# Side-chain requirements of a minibinder against LptA

A methionine on a strand near the C-terminus of LptA lies at the centre of the site examined here, with a hydrophobic residue two places away on either side. The target is the lipopolysaccharide export system protein LptA from Halomonadaceae, and the design is a 67-residue minibinder.

Target sequence: MKALIYTALAAACLVPLYATADNHQQQPVEVEADQLDLDQRAGTAVYTGDVEVRQGDMLIKGDEVEIQRNDEGELSRAIALGERAYLRQQPEDQEDPMEGWGRKVIYHVAERRVELIDQAEIIQQGDRFTGGRLEYFIDRDVVQARSDVENQEPQRIRMTLQPEE

Starting binder sequence: MKIEVEPYVDEDGRHKATAELSGRRFVLELQDDGSVELYIDDADGSDEVRLSLAEARAAVKAFRAQL

Backbone model:
Amino acid sequence: MKALIYTALAAACLVPLYATADNHQQQPVEVEADQLDLDQRAGTAVYTGDVEVRQGDMLIKGDEVEIQRNDEGELSRAIALGERAYLRQQPEDQEDPMEGWGRKVIYHVAERRVELIDQAEIIQQGDRFTGGRLEYFIDRDVVQARSDVENQEPQRIRMTLQPEE
Amino acid sequence: MKIEVEPYVDEDGRHKATAELSGRRFVLELQDDGSVELYIDDADGSDEVRLSLAEARAAVKAFRAQL
Repeated sequence: MKALIYTALAAACLVPLYATADNHQQQPVEVEADQLDLDQRAGTAVYTGDVEVRQGDMLIKGDEVEIQRNDEGELSRAIALGERAYLRQQPEDQEDPMEGWGRKVIYHVAERRVELIDQAEIIQQGDRFTGGRLEYFIDRDVVQARSDVENQEPQRIRMTLQPEE
Repeated sequence: MKIEVEPYVDEDGRHKATAELSGRRFVLELQDDGSVELYIDDADGSDEVRLSLAEARAAVKAFRAQL
């Protein structure tokens, strides 16, 4: 009398909850520059010389751009310096880009937030915003502004709104 | 949205107004080209404000209505 031993193939309850990578997955980061300096201890990459950084609908230009990555190797911050550094965000579904300038421009990827520091300026739909520091939240129609710049006279927060057409 | 503005004319003859936007006092100033410049009235030191375009446009509309 043989006992039938059914090896139950436990169908692994591997629910593929990794079903898709989050739809917030980052697109490739493309960099053009004259020089790259890696700081292995800091885990940062610094590009210099007419730097252009592109990711999806985001373009960043500066004399120097520092790229920081998170623990997953994804772009977490881009820090551009110049006289002035430049950022453009051009969504596929939007007619007009947002454009920004500052001597220092910081893109916080996960927050979808842009900081513009020192001689900061934003142009969106013809309206102009200036200040010592400007923050723009890409997913909202909100500008947060500050007048202070470290070790400098405050730069007044100003907006210029066009006449209605 | 309704934003109250307090119009005035400055020492140089420029048409201006004050308005409270997002808890801060702004100055609105009519430019020669018809645009309106908005800036914080007391911008000494560290100022911070979060402002929507809808609020800013409402203030400008109220200001133009009193010119």

All structures and outcomes come from computational prediction, and none has been confirmed by experiment.

The methionine is target M159, covered at the start by binder F26, L38 and L51. Binder strand 4 pairs with the backbone of target M159 and L161, strand 5 pairs with target V143 and A145, and the helix reaches target D127 and F129. Throughout, residues numbered above 100 belong to the target and the rest to the binder. Each step modifies the current lead, the best design up to that point.

## 1. Position 37

Substituting E to R at position 37, on strand 4, gives a design that scores above the start and becomes the current lead. E37 forms a salt bridge with target R158, whereas R37 places a like charge beside it, so the local contacts do not explain the gain. A new backbone hydrogen bond between binder L53 and target D141 may contribute.

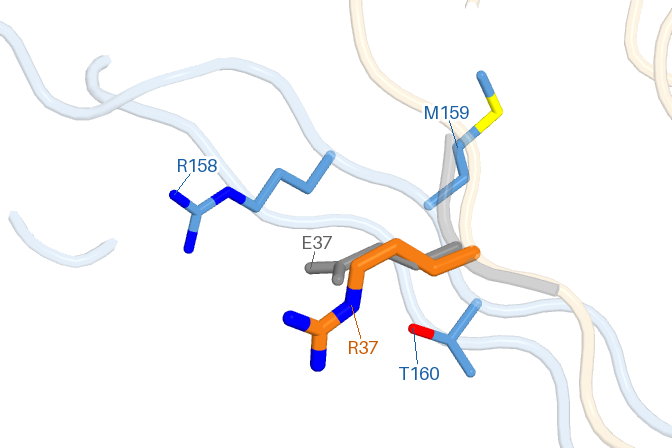
E to R at position 37 beside target R158, M159 and T160, with the old side chain gray, the new one orange and target residues blue. These views use one predicted model apiece and draw its polar contacts as dashes; the text follows the consensus of the predictions, so the two can differ.

## 2. Positions 35 and 37

Together, S to E at position 35 and R to E at position 37 score far below the current lead. On strand 4, S35 packs against target Q162; E35 instead forms salt bridges with R128 and R158, while E37 pairs with R156 and R158. The binder shifts, however, and loses its backbone bonds to target M159 and L161. The added charge pairs appear to be poor compensation for strand pairing.

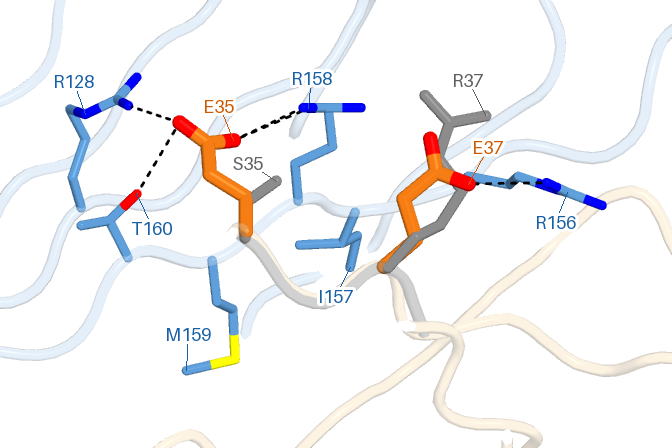
S to E at position 35 and R to E at position 37 near target R128, R156 and R158, with the old binder laid onto the new pose.

## 3. Positions 36 and 49

The variant with V to I at position 36 and V to A at position 49 scores far below the current lead. The valines, on strands 4 and 5, bond to the backbone of target L161 and A145 respectively, and V49 also touches I157. No reliable complex is predicted afterwards. Alanine may leave I157 poorly covered, but the extra bulk at 36 could also be responsible.

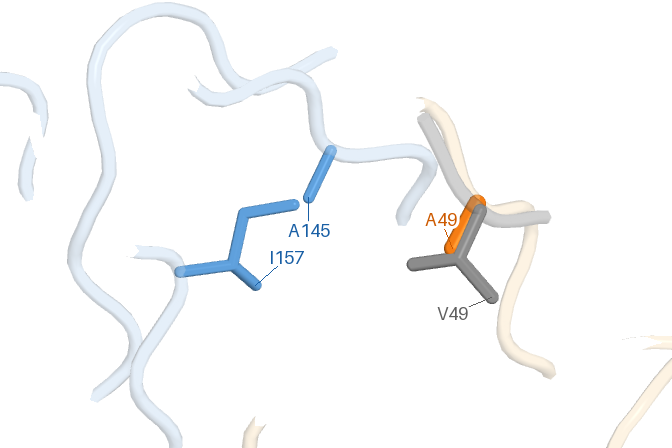
V to A at position 49, with target A145 and I157.

## 4. Position 50

R to W at position 50, on strand 5, scores far below the current lead. Although close to the like charge of target R140, R50 rests on V142 and hydrogen-bonds to Q144. With tryptophan, this binder cannot be placed with confidence, leaving no new contacts to explain the drop.

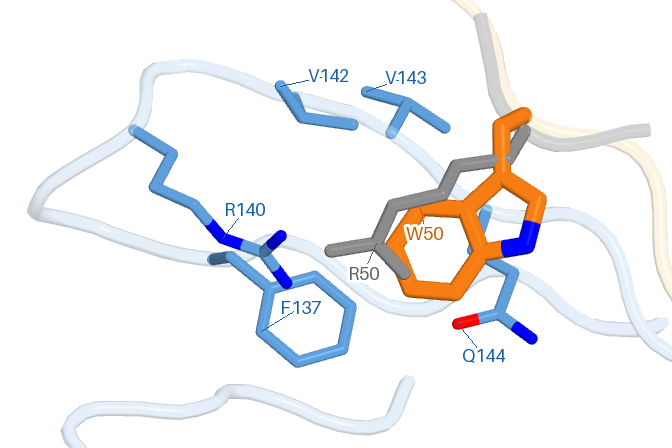
R to W at position 50, with target F137, R140, V142 and Q144.

## 5. Positions 38 and 53

With L to M at position 38 and L to F at position 53, the design scores far above the current lead, and both substitutions are carried forward. On strand 4, M38 keeps the leucine's contacts with target M159 and L161. On the helix, F53 retains target F129 and V143, gives up D141, and reaches I122, Q124 and D127.

Elsewhere, binder S35 meets target P163, A56 meets L161, and R57 bonds to the backbone of Q124. The aromatic ring plausibly fills the space beside F129 more completely, although its contribution cannot be separated from that of M38.

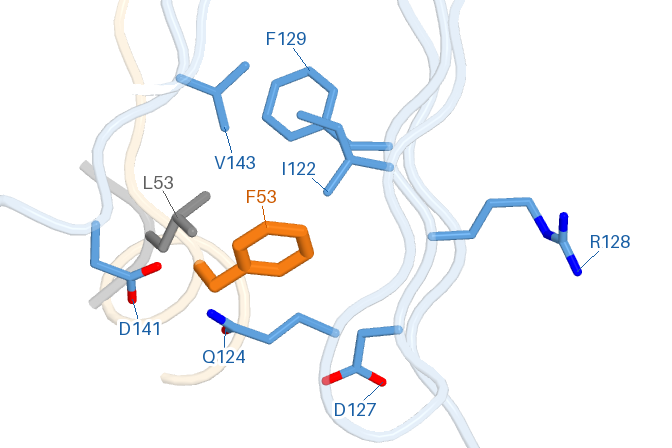
L to F at position 53 among target I122, Q124, D127, F129 and V143.

## 6. Position 35

Changing S to D at position 35 yields a variant scoring far below the current lead. The small, neutral serine sits against target P163, while the aspartate variant has no dependable docking arrangement. A carboxylate is costly to shield from water and may be ill suited to lying against a proline ring.

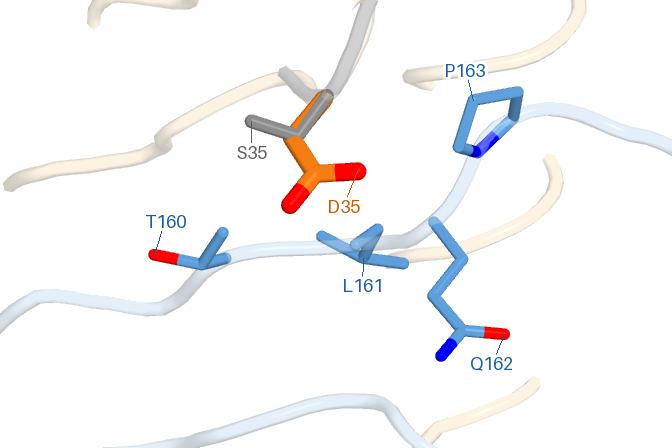
S to D at position 35, beside target T160 to P163.

## 7. Positions 46 and 53

The combination of S to P at position 46 and F to G at position 53 scores far below the current lead, and its placement is uncertain. Proline removes the loop hydroxyl near target D148, to which S46 hydrogen-bonds. Glycine deletes the ring lying against I122 and F129 and tends to loosen helices. Either change could account for the result.

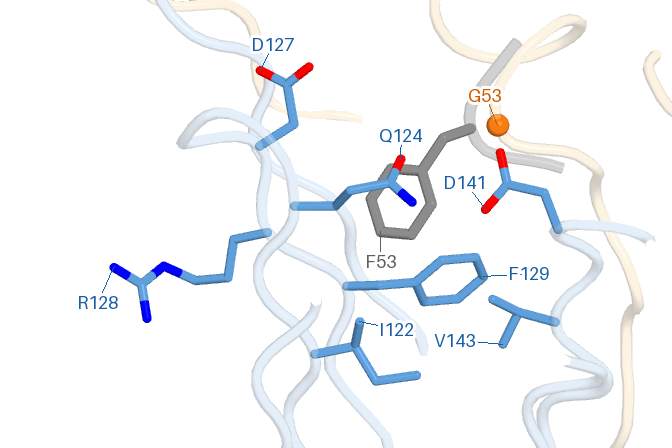
F to G at position 53, overlaid on the earlier pose, with target I122, Q124, D127 and F129.

## 8. Positions 48 and 64

E to L at position 48, made with R to Y at position 64, scores far below the current lead. On strand 5, E48 hydrogen-bonds to target Q144 and forms a salt bridge with R146. On the helix, R64 bonds to the backbone of Q162 and lies along P163 and E164. The variant gives no trustworthy complex, perhaps because polar contacts are disturbed in separate regions at once.

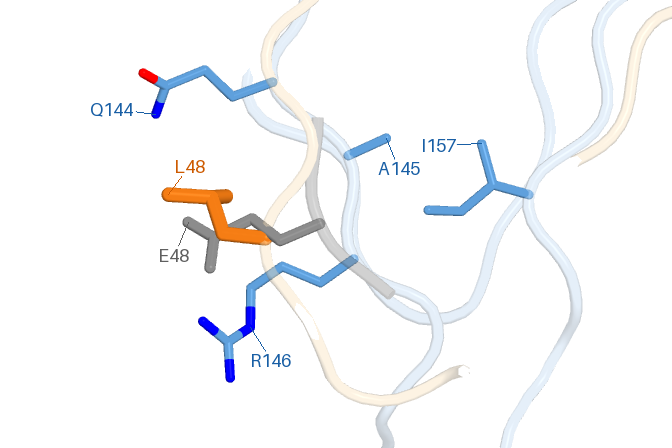
E to L at position 48, with target Q144, A145 and R146.

## 9. Positions 49 and 51

A design carrying V to H at position 49 and L to W at position 51 scores far below the current lead. Both strand 5 residues keep their backbone bonds, and W51 adds target V143, A145 and I157 to the leucine's packing partners, F129 and M159. Meanwhile, binder F53 leaves target I122 and D127 and meets Y136. The larger side chains seem to displace a well-seated neighbour.

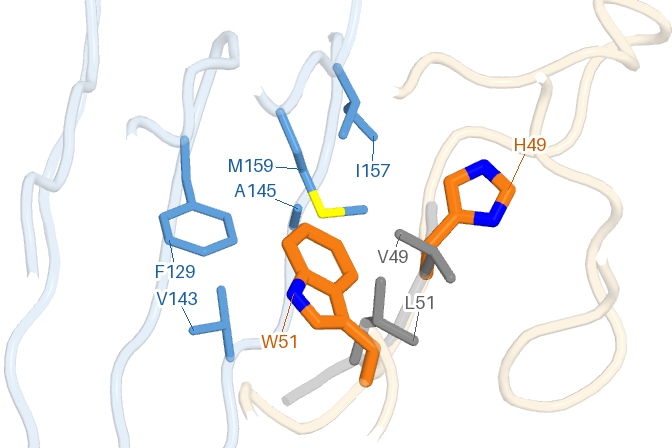
V to H at position 49 and L to W at position 51, with target F129, V143, A145, I157 and M159.

## 10. Position 35

S to F at position 35 scores far below the current lead. The serine's contact with target P163 gives way to a complex too uncertain to interpret. Since acidic and aromatic replacements have both fared poorly, the preference here may be for a small, uncharged residue.

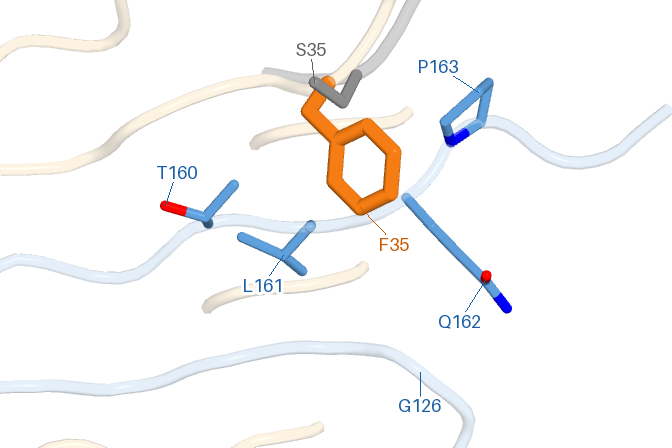
S to F at position 35, with target G126, Q162 and P163.

## 11. Positions 40 and 47

When I to A at position 40 accompanies D to Y at position 47, the result scores far below the current lead. I40, on strand 4, packs against target I157, which alanine only grazes. In the loop, Y47 preserves the backbone bonds to S147 and reaches I157 itself, while binder S35 loses target P163. The tyrosine may be an inadequate replacement for the isoleucine's packing, or harmful in its own right.

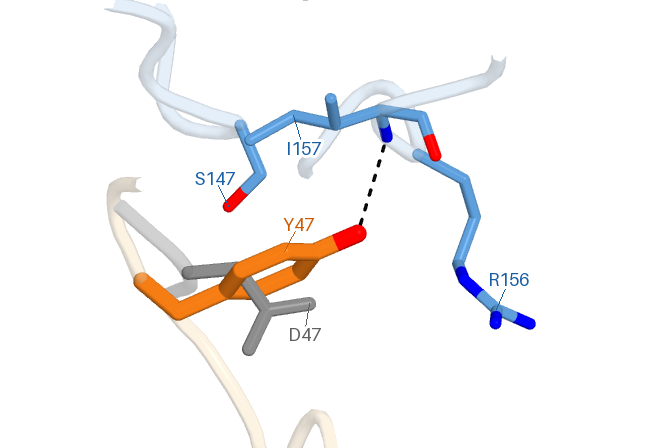
D to Y at position 47, with target S147, R156 and I157.

## 12. Positions 33 and 64

Pairing D to Y at position 33 with R to Y at position 64 produces a design that scores below the current lead. Loop residue 33 only brushes target P163 in either form. Y64 stays against P163 but loses the arginine's bond to the Q162 backbone and its contact with E164, a likely source of the decline. Because a defined complex survives with Y64 here, L48 probably contributes to the larger drop in step 8.

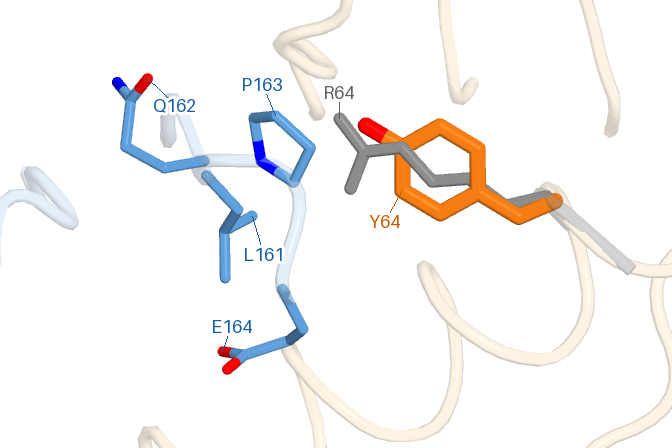
R to Y at position 64, beside target L161 to E164.

## 13. Positions 38 and 52

M to D at position 38 and S to L at position 52 jointly score far below the current lead. M38 lies against target M159 and L161, and S52, on strand 5, against V142; the variant has no credible placement. Burying a charge among hydrophobic side chains is the more obvious chemical penalty, though neither substitution is tested alone.

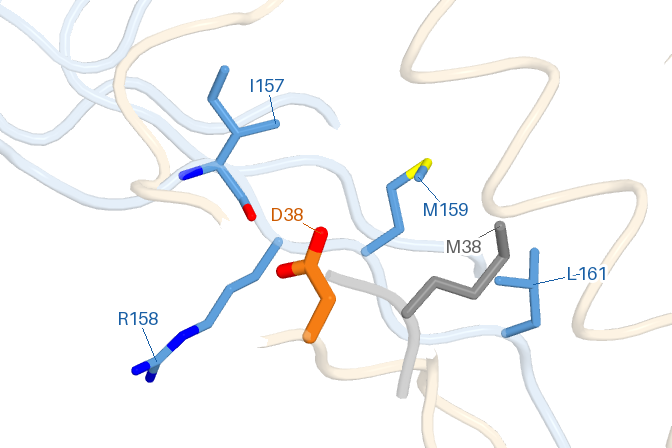
M to D at position 38, overlaid on the earlier pose, with target I157, M159 and L161.

## 14. Position 57

On the helix, R to W at position 57 scores far below the current lead. R57 forms a salt bridge with target D127 and hydrogen-bonds to both the backbone and side chain of Q124. Tryptophan lacks the charge and flexible reach for this network, which may be why the prediction no longer settles on a complex.

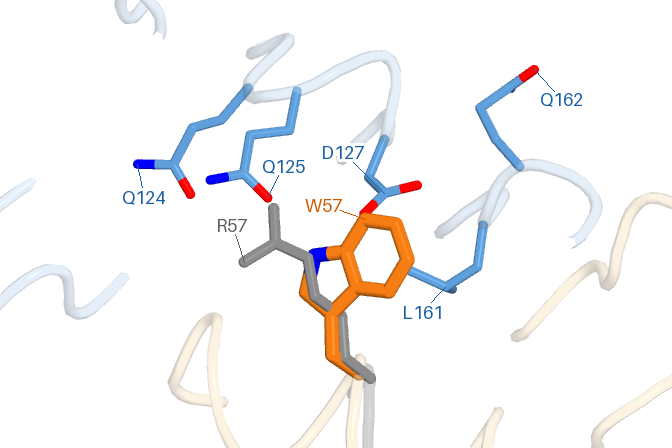
R to W at position 57, overlaid on the earlier pose, with target Q124, Q125 and D127.

## 15. Positions 50 and 61

The design with R to W at position 50 and K to R at position 61 scores above the current lead and replaces it. W50 keeps target V142, adds packing against F137 and Q144, and removes the like charge near R140. On the helix, K61 has no steady contact and R61 only skims E164. Binder F53 gains packing against target M159 as M38 loses it.

The tryptophan's contacts look favourable, yet the same substitution scores far below the lead of step 4. Its effect evidently depends on context, which now includes M38, F53 and R61.

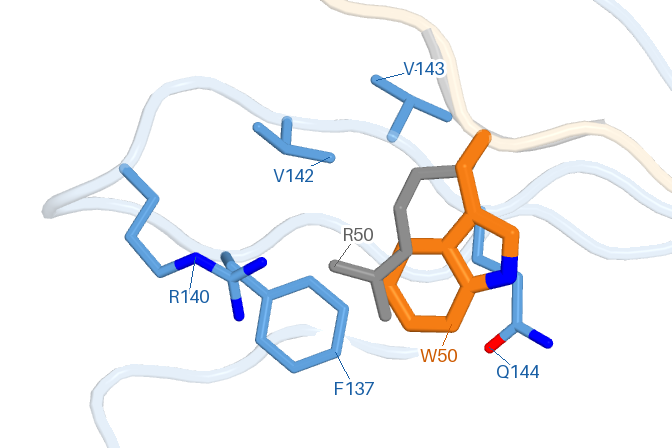
R to W at position 50, alongside target F137, R140, V142 and Q144.

## 16. Positions 48 and 53

Introducing E to P at position 48 and F to G at position 53 leaves the design scoring far below the current lead, without a reliable position on the target. Proline removes the side chain that meets target Q144 and R146 and may distort strand 5. Glycine again strips away the ring beside F129, although its effect is not isolated.

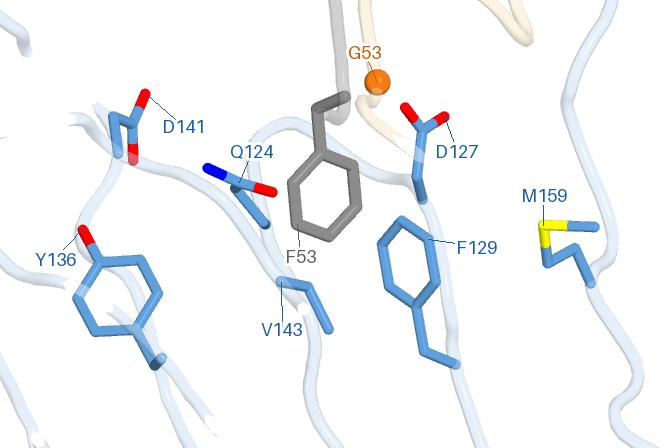
F to G at position 53, with target Q124, D127, F129 and M159.

## 17. Positions 47 and 52

D to N at position 47, combined with S to P at position 52, scores far below the current lead. D47 holds target S147 through backbone bonds and S52 touches V142, but the variant's contacts cannot be assigned with confidence. Asparagine could in principle keep those bonds, so suspicion falls more on the rigid proline where strand 5 meets the helix.

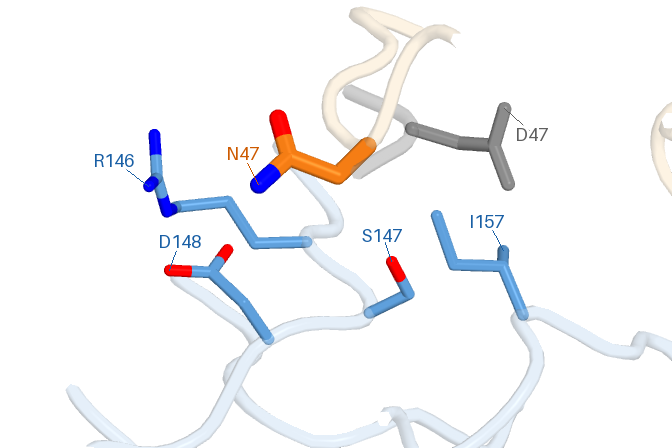
D to N at position 47, with target R146, S147 and D148.

## 18. Position 53

F to Y at position 53 scores far below the current lead. Y53 hydrogen-bonds to the backbone of target Q124, retains D127 and F129 and gains D141, but no longer packs against I122, Q124 or M159. Binder L51 and S52 also lose target F129 and V142 respectively, although F26 and M38 regain M159. Accommodating the hydroxyl appears to reposition the ring and unsettle the neighbouring strand.

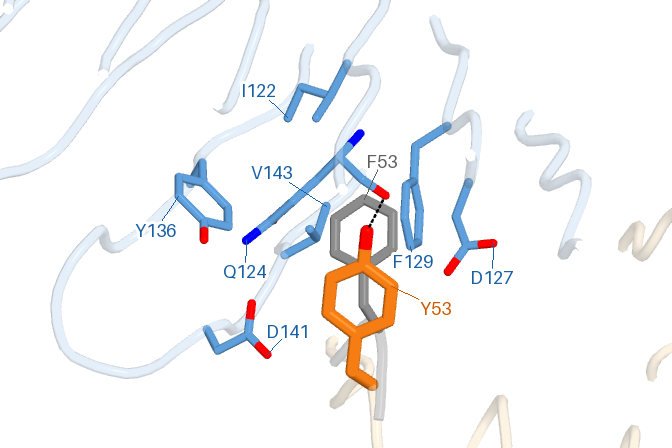
F to Y at position 53 among target I122, Q124, D127, F129 and D141.

## The resulting design and what the site favours

The best design is that of step 15, which scores far above the start. It carries E to R at position 37, L to M at 38, R to W at 50, L to F at 53 and K to R at 61.

Final binder sequence: MKIEVEPYVDEDGRHKATAELSGRRFVLELQDDGSVRMYIDDADGSDEVWLSFAEARAAVRAFRAQL

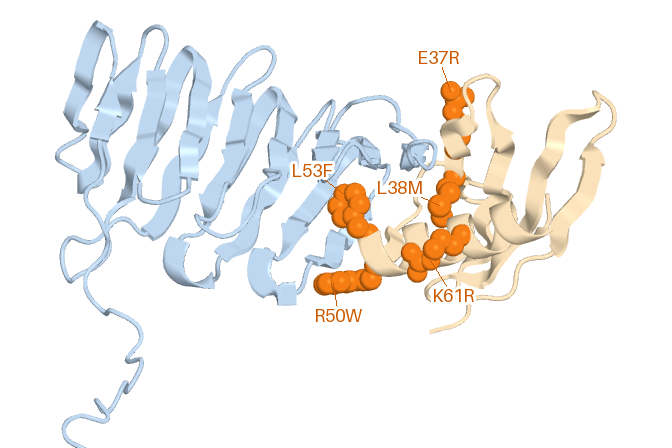
The whole final complex, with the target pale blue, the binder pale orange and side chains that differ from the start as orange spheres.

The predictions favour a binder that preserves backbone pairing along both strands: positions 36 and 38 with target L161 and M159, and positions 49 and 51 with A145 and V143, extended by loop residue 47 against S147. Moderately sized hydrophobic side chains, namely M38, I40, V49 and L51, cover target I157, M159 and L161, helped by A56 and V60. Phenylalanine is the preferred residue tried at 53, beside target I122 and F129.

Around this core, the favoured designs keep R57 against target Q124 and D127, E48 against Q144 and R146, R64 against Q162, and a small serine at 35. Tryptophan at 50 suits the surface formed by target F137 and V142, but only in the company of other substitutions.

The predictions disfavour acidic or bulky residues at 35, tyrosine at 53 and tryptophan at 57. Paired substitutions argue, less directly, against a charge at 38, glycine at 53, proline in strand 5, alanine at 40 or 49, and extra bulk at 49 and 51. New salt bridges or added packing are not expected to strengthen binding when they come at the cost of strand pairing or the fit of F53.